Scientist: The target is the ribonuclease VapC from unclassified Acidobacteriota: MTFLDTGFLFALVSKKDAHHARVVEVFRTFKNLRLADHLLTTNHVIAETITLTLKVGHAEAARVGEQLYAEKLARIHWASPDEERAAFAYFKRHQDQTYSFVDCLSFVVMEKLGLNEALAVDSDFTHRFTARPGPLRR

The starting design is a 64-residue minibinder: MREYVILVIREDGASVDVVTSRGILRSVELLTRDELQRLAREMIERGREEAIKLVEEIYRRERQ

A model of the two together, with the target as the first chain:
Amino acid sequence: MTFLDTGFLFALVSKKDAHHARVVEVFRTFKNLRLADHLLTTNHVIAETITLTLKVGHAEAARVGEQLYAEKLARIHWASPDEERAAFAYFKRHQDQTYSFVDCLSFVVMEKLGLNEALAVDSDFTHRFTARPGPLRR
Amino acid sequence: MREYVILVIREDGASVDVVTSRGILRSVELLTRDELQRLAREMIERGREEAIKLVEEIYRRERQ
């Protein structure tokens, strides 16, 4: 399973996004695959993507939301309360970074599920894996 | 030590990072559409180990 980050997912569904063309080139390689068997994202990434798409319009955001909740693009991992609390603990420890809560949750979910691959848009996504603390002990 | 493979799309290109908690072990620019598409397909179908083999192949070619 490969994880989809918000930036990648937003670029995929937003035709005017600067990364759209290259993200579509990547997605074409998944032709004839059941995407929900290979790609995973979280309900928080979905919520963030729908919210970002509002800058295009409410009708577009609703159409995108219908695709996402139908698992047309990826399987949905519905975050548990324990995962959300772990994400918030991680978020608090990284006060010198600009990681969003959703980014922290994405990392927690990837660790829990043993996901080792991700598709991202942004040069800074990689730094999360290099600066993260070890398991929580506090 | 756990290794991650991150395909990063940018406005001016694409790269693949092989990453651990200690840092980026390898970062390779994907110079062609074929490289980008081959790597994306390997990641999704074959997973981390096969994707890393392709990264190392591309890395060697870039150093020639």
């Amino acid at each position: 399973m490969t994880f989809l980050d918000t930036g990648f997912l937003f670029a995929l569904v937003s035709k005017k996004d600067a990364h759209h063309a290259r993200v579509v080139e990547v997605f074409r390689t998944f032709k004839n695959l059941r995407l929900a068997d290979h790609l995973l994202t979280t309900n928080h990434v979905i919520a963030e993507t729908i919210t970002l798409t509002l800058k295009v319009g409410h009708a577009e955001a609703a159409r995108v939301g219908e695709q996402l909740y139908a698992e047309k693009l990826a399987r949905i991992h519905w975050a548990s309360p324990d995962e959300e609390r772990a994400a918030f603990a991680y978020f608090k420890r990284h006060q010198d970074q600009t990681y969003s809560f959703v980014d922290c949750l994405s990392f927690v979910v990837m660790e829990k599920l043993g996901l080792n691959e991700a598709l991202a848009v942004d040069s800074d996504f990689t730094h999360r894996f290099t600066a993260r603390p070890g398991p929580l002990r506090r | 030590m756990r290794e991650y493979v991150i395909l990063v799309i940018r406005e001016d290109g694409a790269s693949v990072d092989v990453v651990t908690s200690r840092g980026i072990l390898r970062s390779v620019e994907l110079l062609t559409r074929d490289e980008l598409q081959r790597l994306a397909r390997e990641m999704i179908e074959r997973g981390r180990e096969e994707a890393i083999k392709l990264v190392e192949e591309i890395y060697r070619r870039e150093r020639q």

How does it sit?

Colleague: All the structures and outcomes here are computational predictions, not assay results. The binder's first strand pairs with the target's backbone from Asn116 to Asp122, laying Tyr4, Ile6, Leu7 and Ile9 against largely hydrophobic surfaces. Its first helix covers target Glu25, Val26, Phe30 and Leu33.

Scientist: What does Glu11→Asp do to the strength of the complex?

Colleague: It is predicted to strengthen it, and this variant becomes the parent sequence. In the binder's loop, glutamate rests on target Ala18 and His19, with a backbone hydrogen bond to Arg22. Aspartate instead hydrogen-bonds to His19, which its shorter reach may suit.

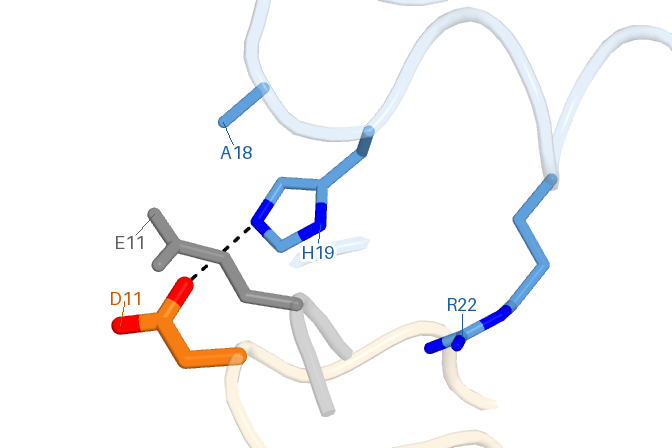
Glu11→Asp near target Ala18, His19 and Arg22, with the old side chain gray, the new one orange and target residues blue. Each close-up shows one of several predicted models, with close polar atoms joined by dashes; the text follows the consensus of the predictions, so the two can differ.

Scientist: With Ile6→Asn + Leu7→Tyr + Asp17→Tyr, should we expect improvement?

Colleague: No, expect a steep decline, with no reliable placement of the binder. In the parent sequence, Ile6 meets target Phe125 and Phe129, Leu7 meets Leu119, and Asp17 hydrogen-bonds to Thr126. Added polarity or bulk could spoil that fit, but no single mutation can be blamed.

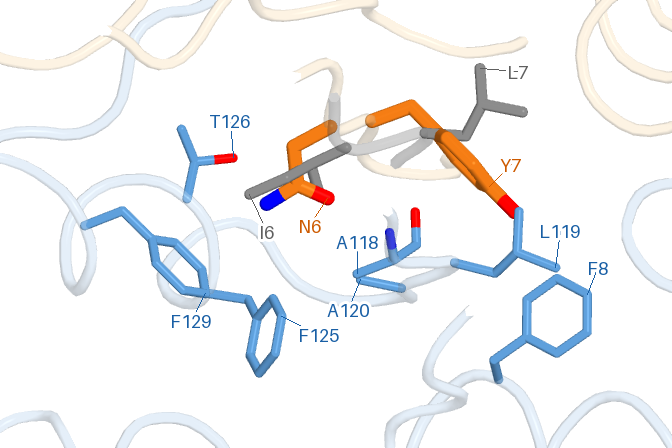
Ile6→Asn + Leu7→Tyr laid onto the earlier pose, near target Leu119, Phe125 and Phe129.

Scientist: Is Glu3→Arg + Gln37→His better, worse or a tie?

Colleague: Better, by prediction, and both mutations carry forward. On the binder's first helix, histidine keeps glutamine's contact with target Thr29 and also lies against Glu25. Position 3 only grazes target Asn116 either way. The ring's extra packing may help, though the mutations aren't separated.

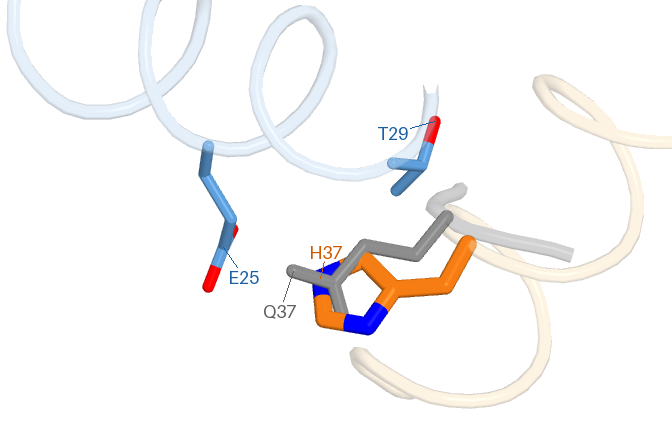
Gln37→His beside target Glu25 and Thr29.

Scientist: How does Arg10→Leu + Ala40→Phe affect the complex?

Colleague: It weakens the modelled complex. Binder position 10 loses its backbone hydrogen bond to target Arg22. Ala40 touches target Phe30, while phenylalanine also reaches Val26, Phe27 and Leu119. The lost bond or crowding under the helix may outweigh that added contact.

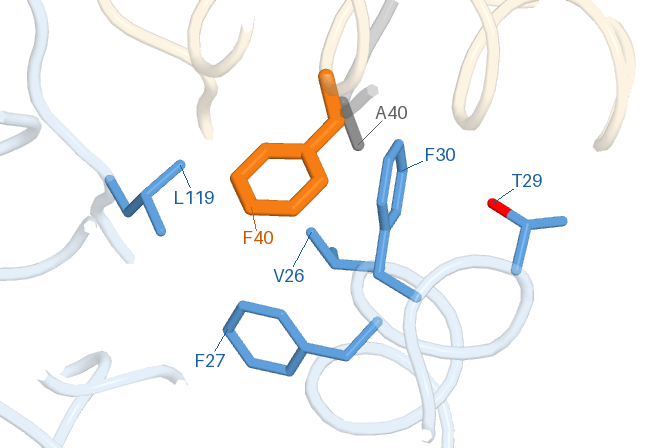
Ala40→Phe among target Val26, Phe27, Phe30 and Leu119.

Scientist: Should Met43→Val improve the binder?

Colleague: No, expect a decline. Both residues sit against target Glu117, and valine adds a backbone hydrogen bond to target Thr2, while binder Arg10 loses its bond to target Arg22. Valine generally suits helices less well, but the contacts give no clear cause.

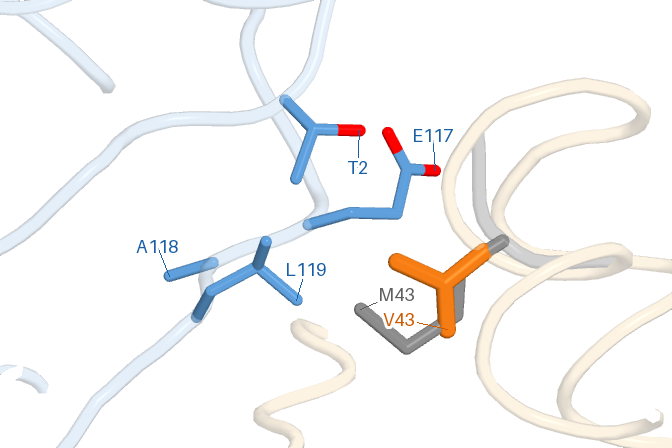
Met43→Val near target Thr2 and Glu117.

Scientist: How would you tag Arg2→Glu + Arg3→Lys + Leu7→Lys?

Colleague: Far worse, and the prediction finds no dependable binding arrangement. Binder Arg2 normally hydrogen-bonds to the backbone of target Met110, Glu111 and Leu115, while Leu7 lies on target Val26 and Leu119. An acid near Glu111 or a charge in that greasy patch could each be costly.

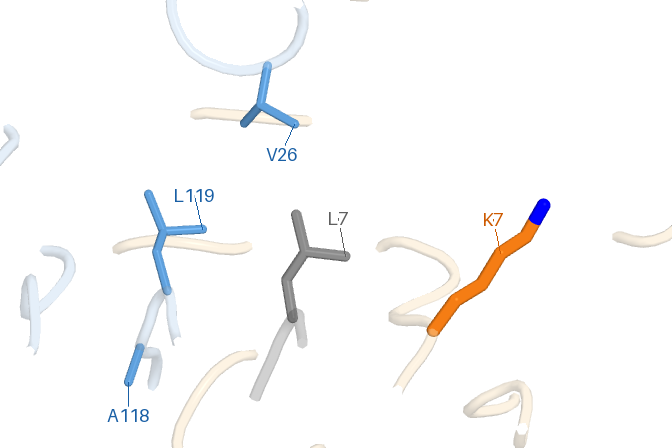
Leu7→Lys laid onto the earlier pose, near target Val26, Ala118 and Leu119.

Scientist: What does Ala40→Leu do to binding?

Colleague: It greatly weakens predicted binding. Leucine meets target Val26 and Thr29 instead of Phe30, and binder Arg33, His37 and Arg41 lose contacts with target Glu25 or Thr29. The helix probably needs a small residue here to sit closely.

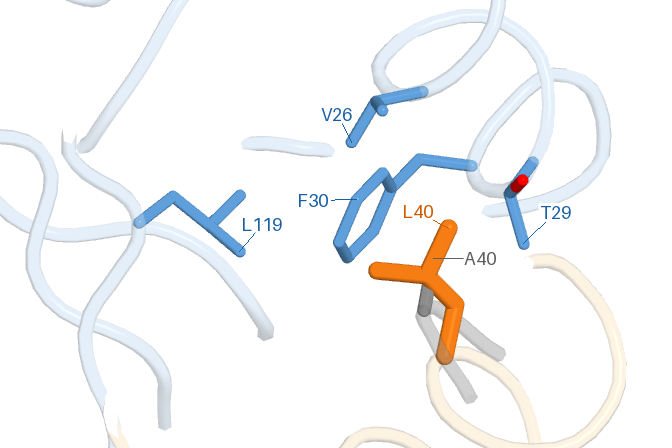
Ala40→Leu among target Val26, Thr29 and Phe30.

Scientist: Would Arg3→Leu + Val8→Gln be an improvement?

Colleague: No, expect a large decline, with the binder's position left uncertain. Arg3 hardly reaches the target, whereas Val8, in the pairing strand, rests on target Asp122 and Ser123. Losing a strand-favoring valine is a plausible cause, though it isn't isolated.

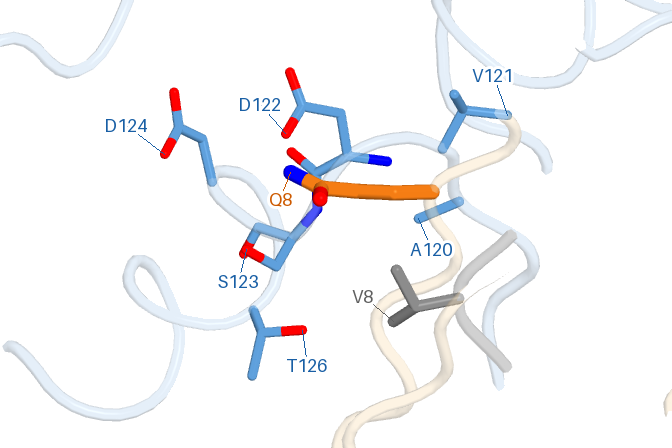
Val8→Gln laid onto the earlier pose, near target Asp122, Ser123 and Thr126.

Scientist: Better, worse or a tie for Arg33→Asp?

Colleague: A predicted tie, so the parent sequence stays. The binder's helix gives up a salt bridge to target Glu25, and aspartate only brushes target Arg22. That bridge apparently contributes little overall.

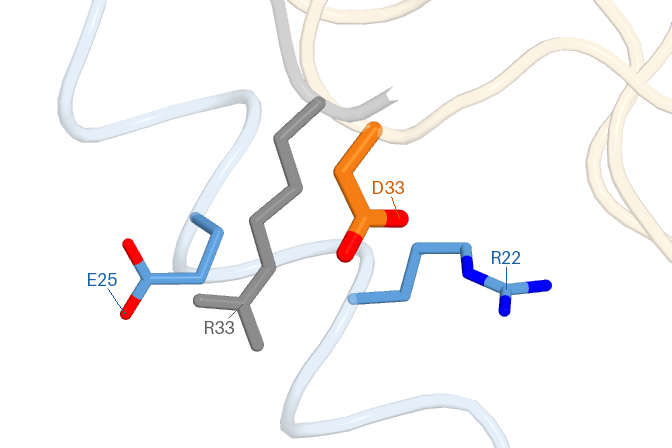
Arg33→Asp near target Arg22 and Glu25.

Scientist: What does Glu45→Arg + Arg48→Glu do to the complex's strength?

Colleague: Nothing notable in the prediction, and neither is kept. Binder position 45 stays on target Leu33. In the second helix, Glu48 retains the backbone hydrogen bond to target Glu117 and gains a hydrogen bond to Asn116, perhaps offsetting repulsion from Glu117.

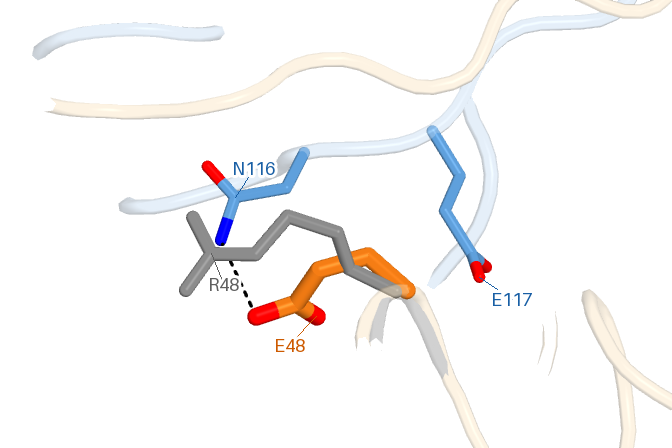
Arg48→Glu beside target Asn116 and Glu117.

Scientist: If we introduce Arg22→Ala + Met43→Val + Glu45→Val, should the binder improve?

Colleague: Yes, improvement is expected, and this becomes the parent sequence. Replacing the binder's own Arg22, in a loop, removes a positive charge near target Arg132. Position 45 shifts from target Leu33 to His38, and Val43 again bonds through backbone to target Thr2. Since Met43→Val alone is unfavorable, relieved repulsion or the new packing may be responsible, or the mutations may work together.

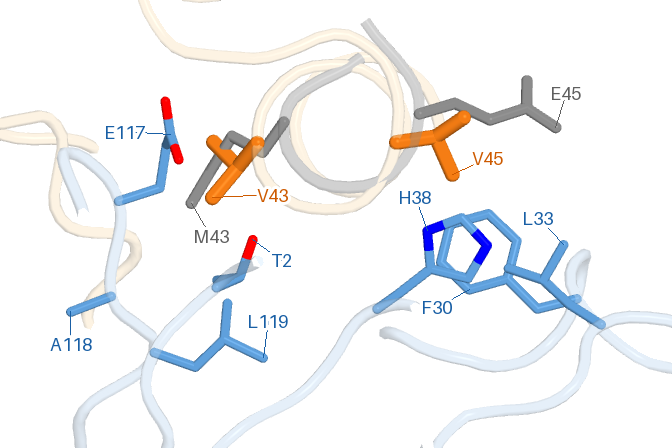
Met43→Val + Glu45→Val near target Thr2, Leu33, His38 and Glu117.

Scientist: Which tag fits Tyr4→Arg + Arg48→Leu?

Colleague: Far worse, with no trustworthy complex predicted. Binder Tyr4 normally covers target Met110 and Phe129 and hydrogen-bonds to Glu111, while Arg48 hydrogen-bonds to target Asn116. Both touch Asn116, so changing them together may loosen this end of the interface.

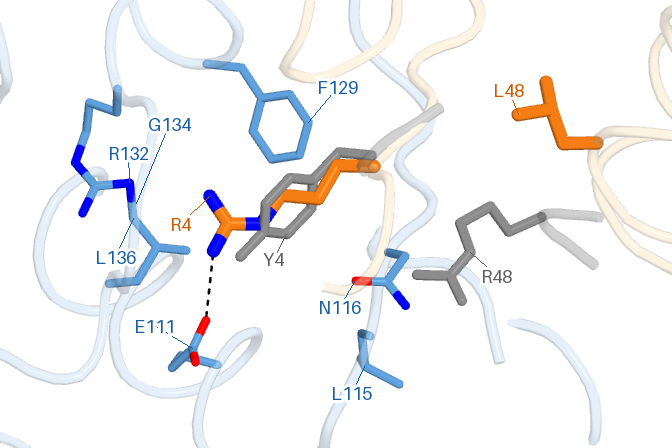
Tyr4→Arg + Arg48→Leu laid onto the earlier pose, near target Glu111, Asn116 and Phe129.

Scientist: What does Arg48→Leu do alone?

Colleague: It sharply weakens computed binding. Leucine still touches target Asn116 and keeps the backbone bond to Glu117, but its side chain cannot hydrogen-bond to Asn116. Glutamate can, and is tolerated alongside Glu45→Arg, so polarity may matter more here than charge.

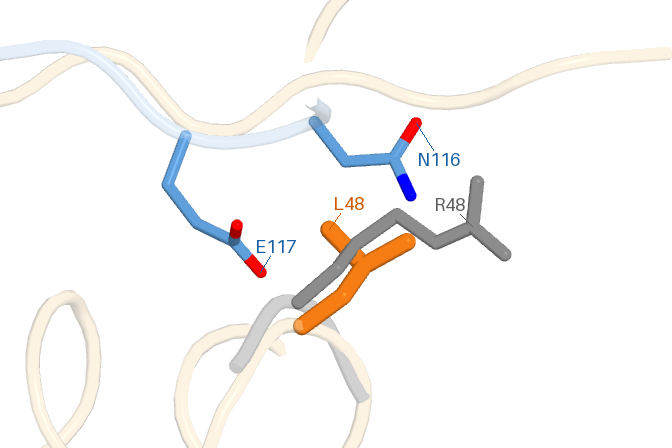
Arg48→Leu beside target Asn116 and Glu117.

Scientist: Should we expect a gain from Arg41→Lys?

Colleague: No, expect no meaningful change, and arginine stays. Either side chain reaches from the binder's helix to target Phe30, probably because both offer a long hydrocarbon stem.

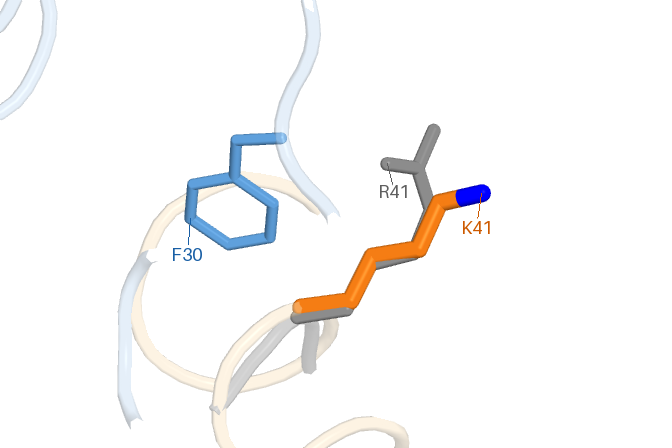
Arg41→Lys beside target Phe30.

Scientist: And Ile6→Leu + Arg10→Gly: better, worse or a tie?

Colleague: Far worse, as modelled. Leucine keeps target Ala118 but loses Phe125, Thr126 and Phe129, and position 10's backbone bond moves from target Arg22 to His19. Isoleucine's branching may fit the aromatic patch better, and glycine may also make the strand too flexible.

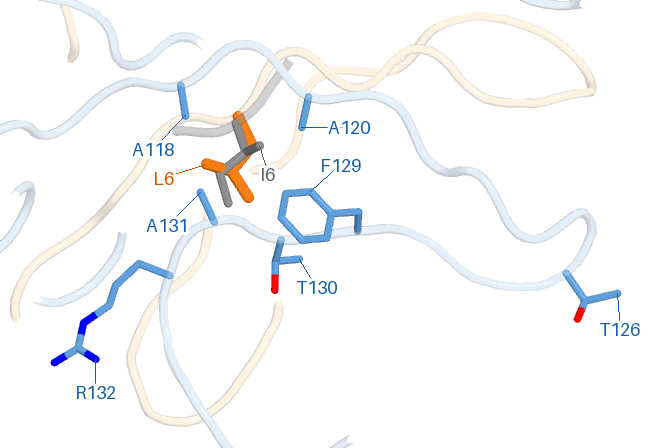
Ile6→Leu near target Ala118, Thr126 and Phe129.

Scientist: How does Tyr4→Arg + Glu42→Ala + Arg48→Leu change the complex?

Colleague: It is predicted to weaken it. Arg4 forms a salt bridge with target Glu111 but leaves Met110, and Leu48 again lacks the bond to target Asn116. The decline is milder than without Glu42→Ala, which the contacts don't explain, as binder position 42 has no lasting contact with the target.

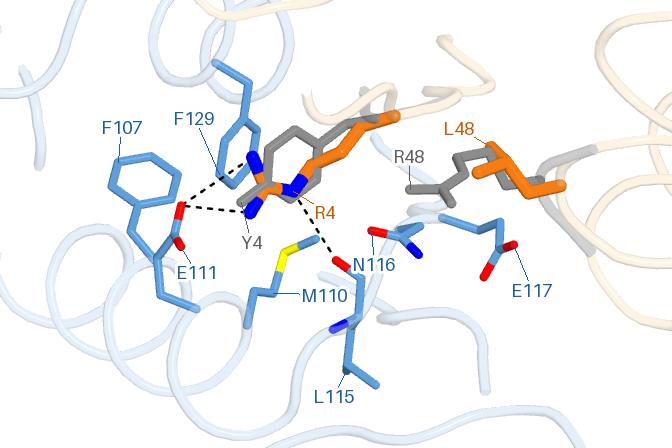
Tyr4→Arg + Arg48→Leu near target Met110, Glu111, Asn116 and Phe129.

Scientist: Would Val8→His + Val19→Thr help?

Colleague: No, expect a large decline. Position 8 trades packing against target Asp122 for a hydrogen bond to Thr126, and position 19, on the second strand, slides from target Phe129 to Thr130. Nonpolar packing may serve these strands better, though either mutation could be responsible.

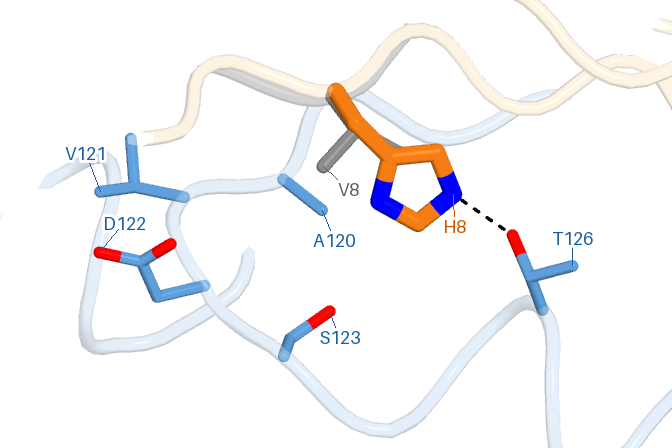
Val8→His near target Asp122 and Thr126.

Scientist: How would you tag Tyr4→Arg alone?

Colleague: Worse, by prediction. Arginine gains the salt bridge to target Glu111 and a bond to the Leu115 backbone, but loses Met110. Binder Arg2 also loses its bonds to the backbone of target Met110 and Leu115. Tyrosine seems to supply both packing and hydrogen bonding without displacing Arg2.

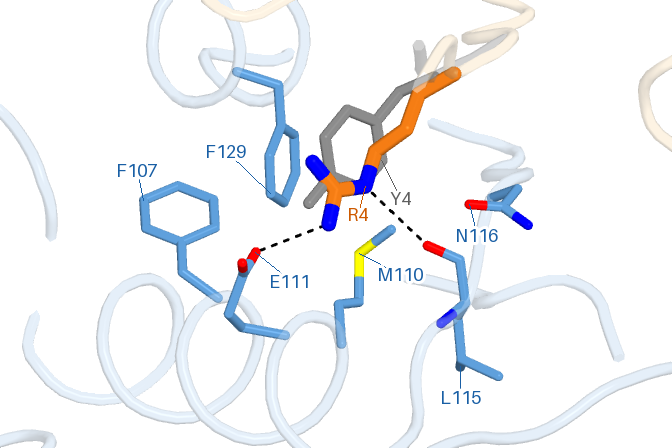
Tyr4→Arg among target Met110, Glu111, Leu115 and Phe129.

Scientist: What does Arg3→Gln + Asp17→Ala do to binding?

Colleague: It weakens predicted binding greatly. Position 3 still only skims target Asn116, but alanine on the second strand loses aspartate's hydrogen bond to target Thr126, and binder Ser21 loses its backbone pairing with target Phe129. That suggests Asp17 matters, without isolating it.

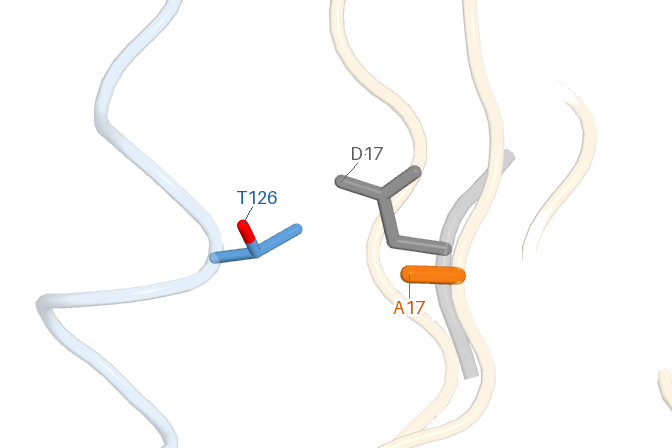
Asp17→Ala beside target Thr126.

Scientist: Which design is best overall?

Colleague: The one carrying Glu3→Arg + Glu11→Asp + Arg22→Ala + Gln37→His + Met43→Val + Glu45→Val, predicted to be far better than the start, with a confidently modelled interface: MRRYVILVIRDDGASVDVVTSAGILRSVELLTRDELHRLAREVIVRGREEAIKLVEEIYRRERQ

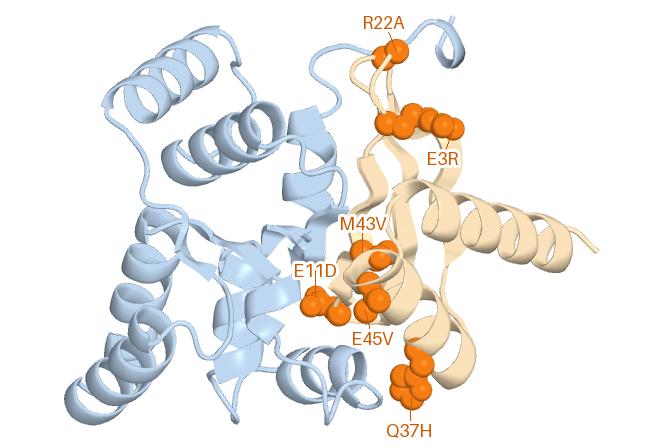
The final complex, with the target pale blue, the binder pale orange and side chains that differ from the start as orange spheres.

Scientist: So what does this target want from a binder?

Colleague: The predictions favor a strand paired with target Asn116 to Asp122, carrying Tyr4 against Met110 and Glu111, Ile6 against Phe125 and Phe129, and nonpolar Leu7, Val8 and Ile9. Around it they favor hydrogen-bonding side chains: binder Arg2 to the target's backbone, Asp11 to His19, Asp17 to Thr126 and a polar residue 48 to Asn116. On the first helix they favor a small residue 40, while positions 33, 41 and 45 tolerate some change.

They disfavor bulk at binder position 40, charged or polar replacements for the strand's nonpolar residues, and possibly positive charge near target Arg132. Several of these preferences rest on combined mutations, and in these predictions a new salt bridge does not by itself make a better design.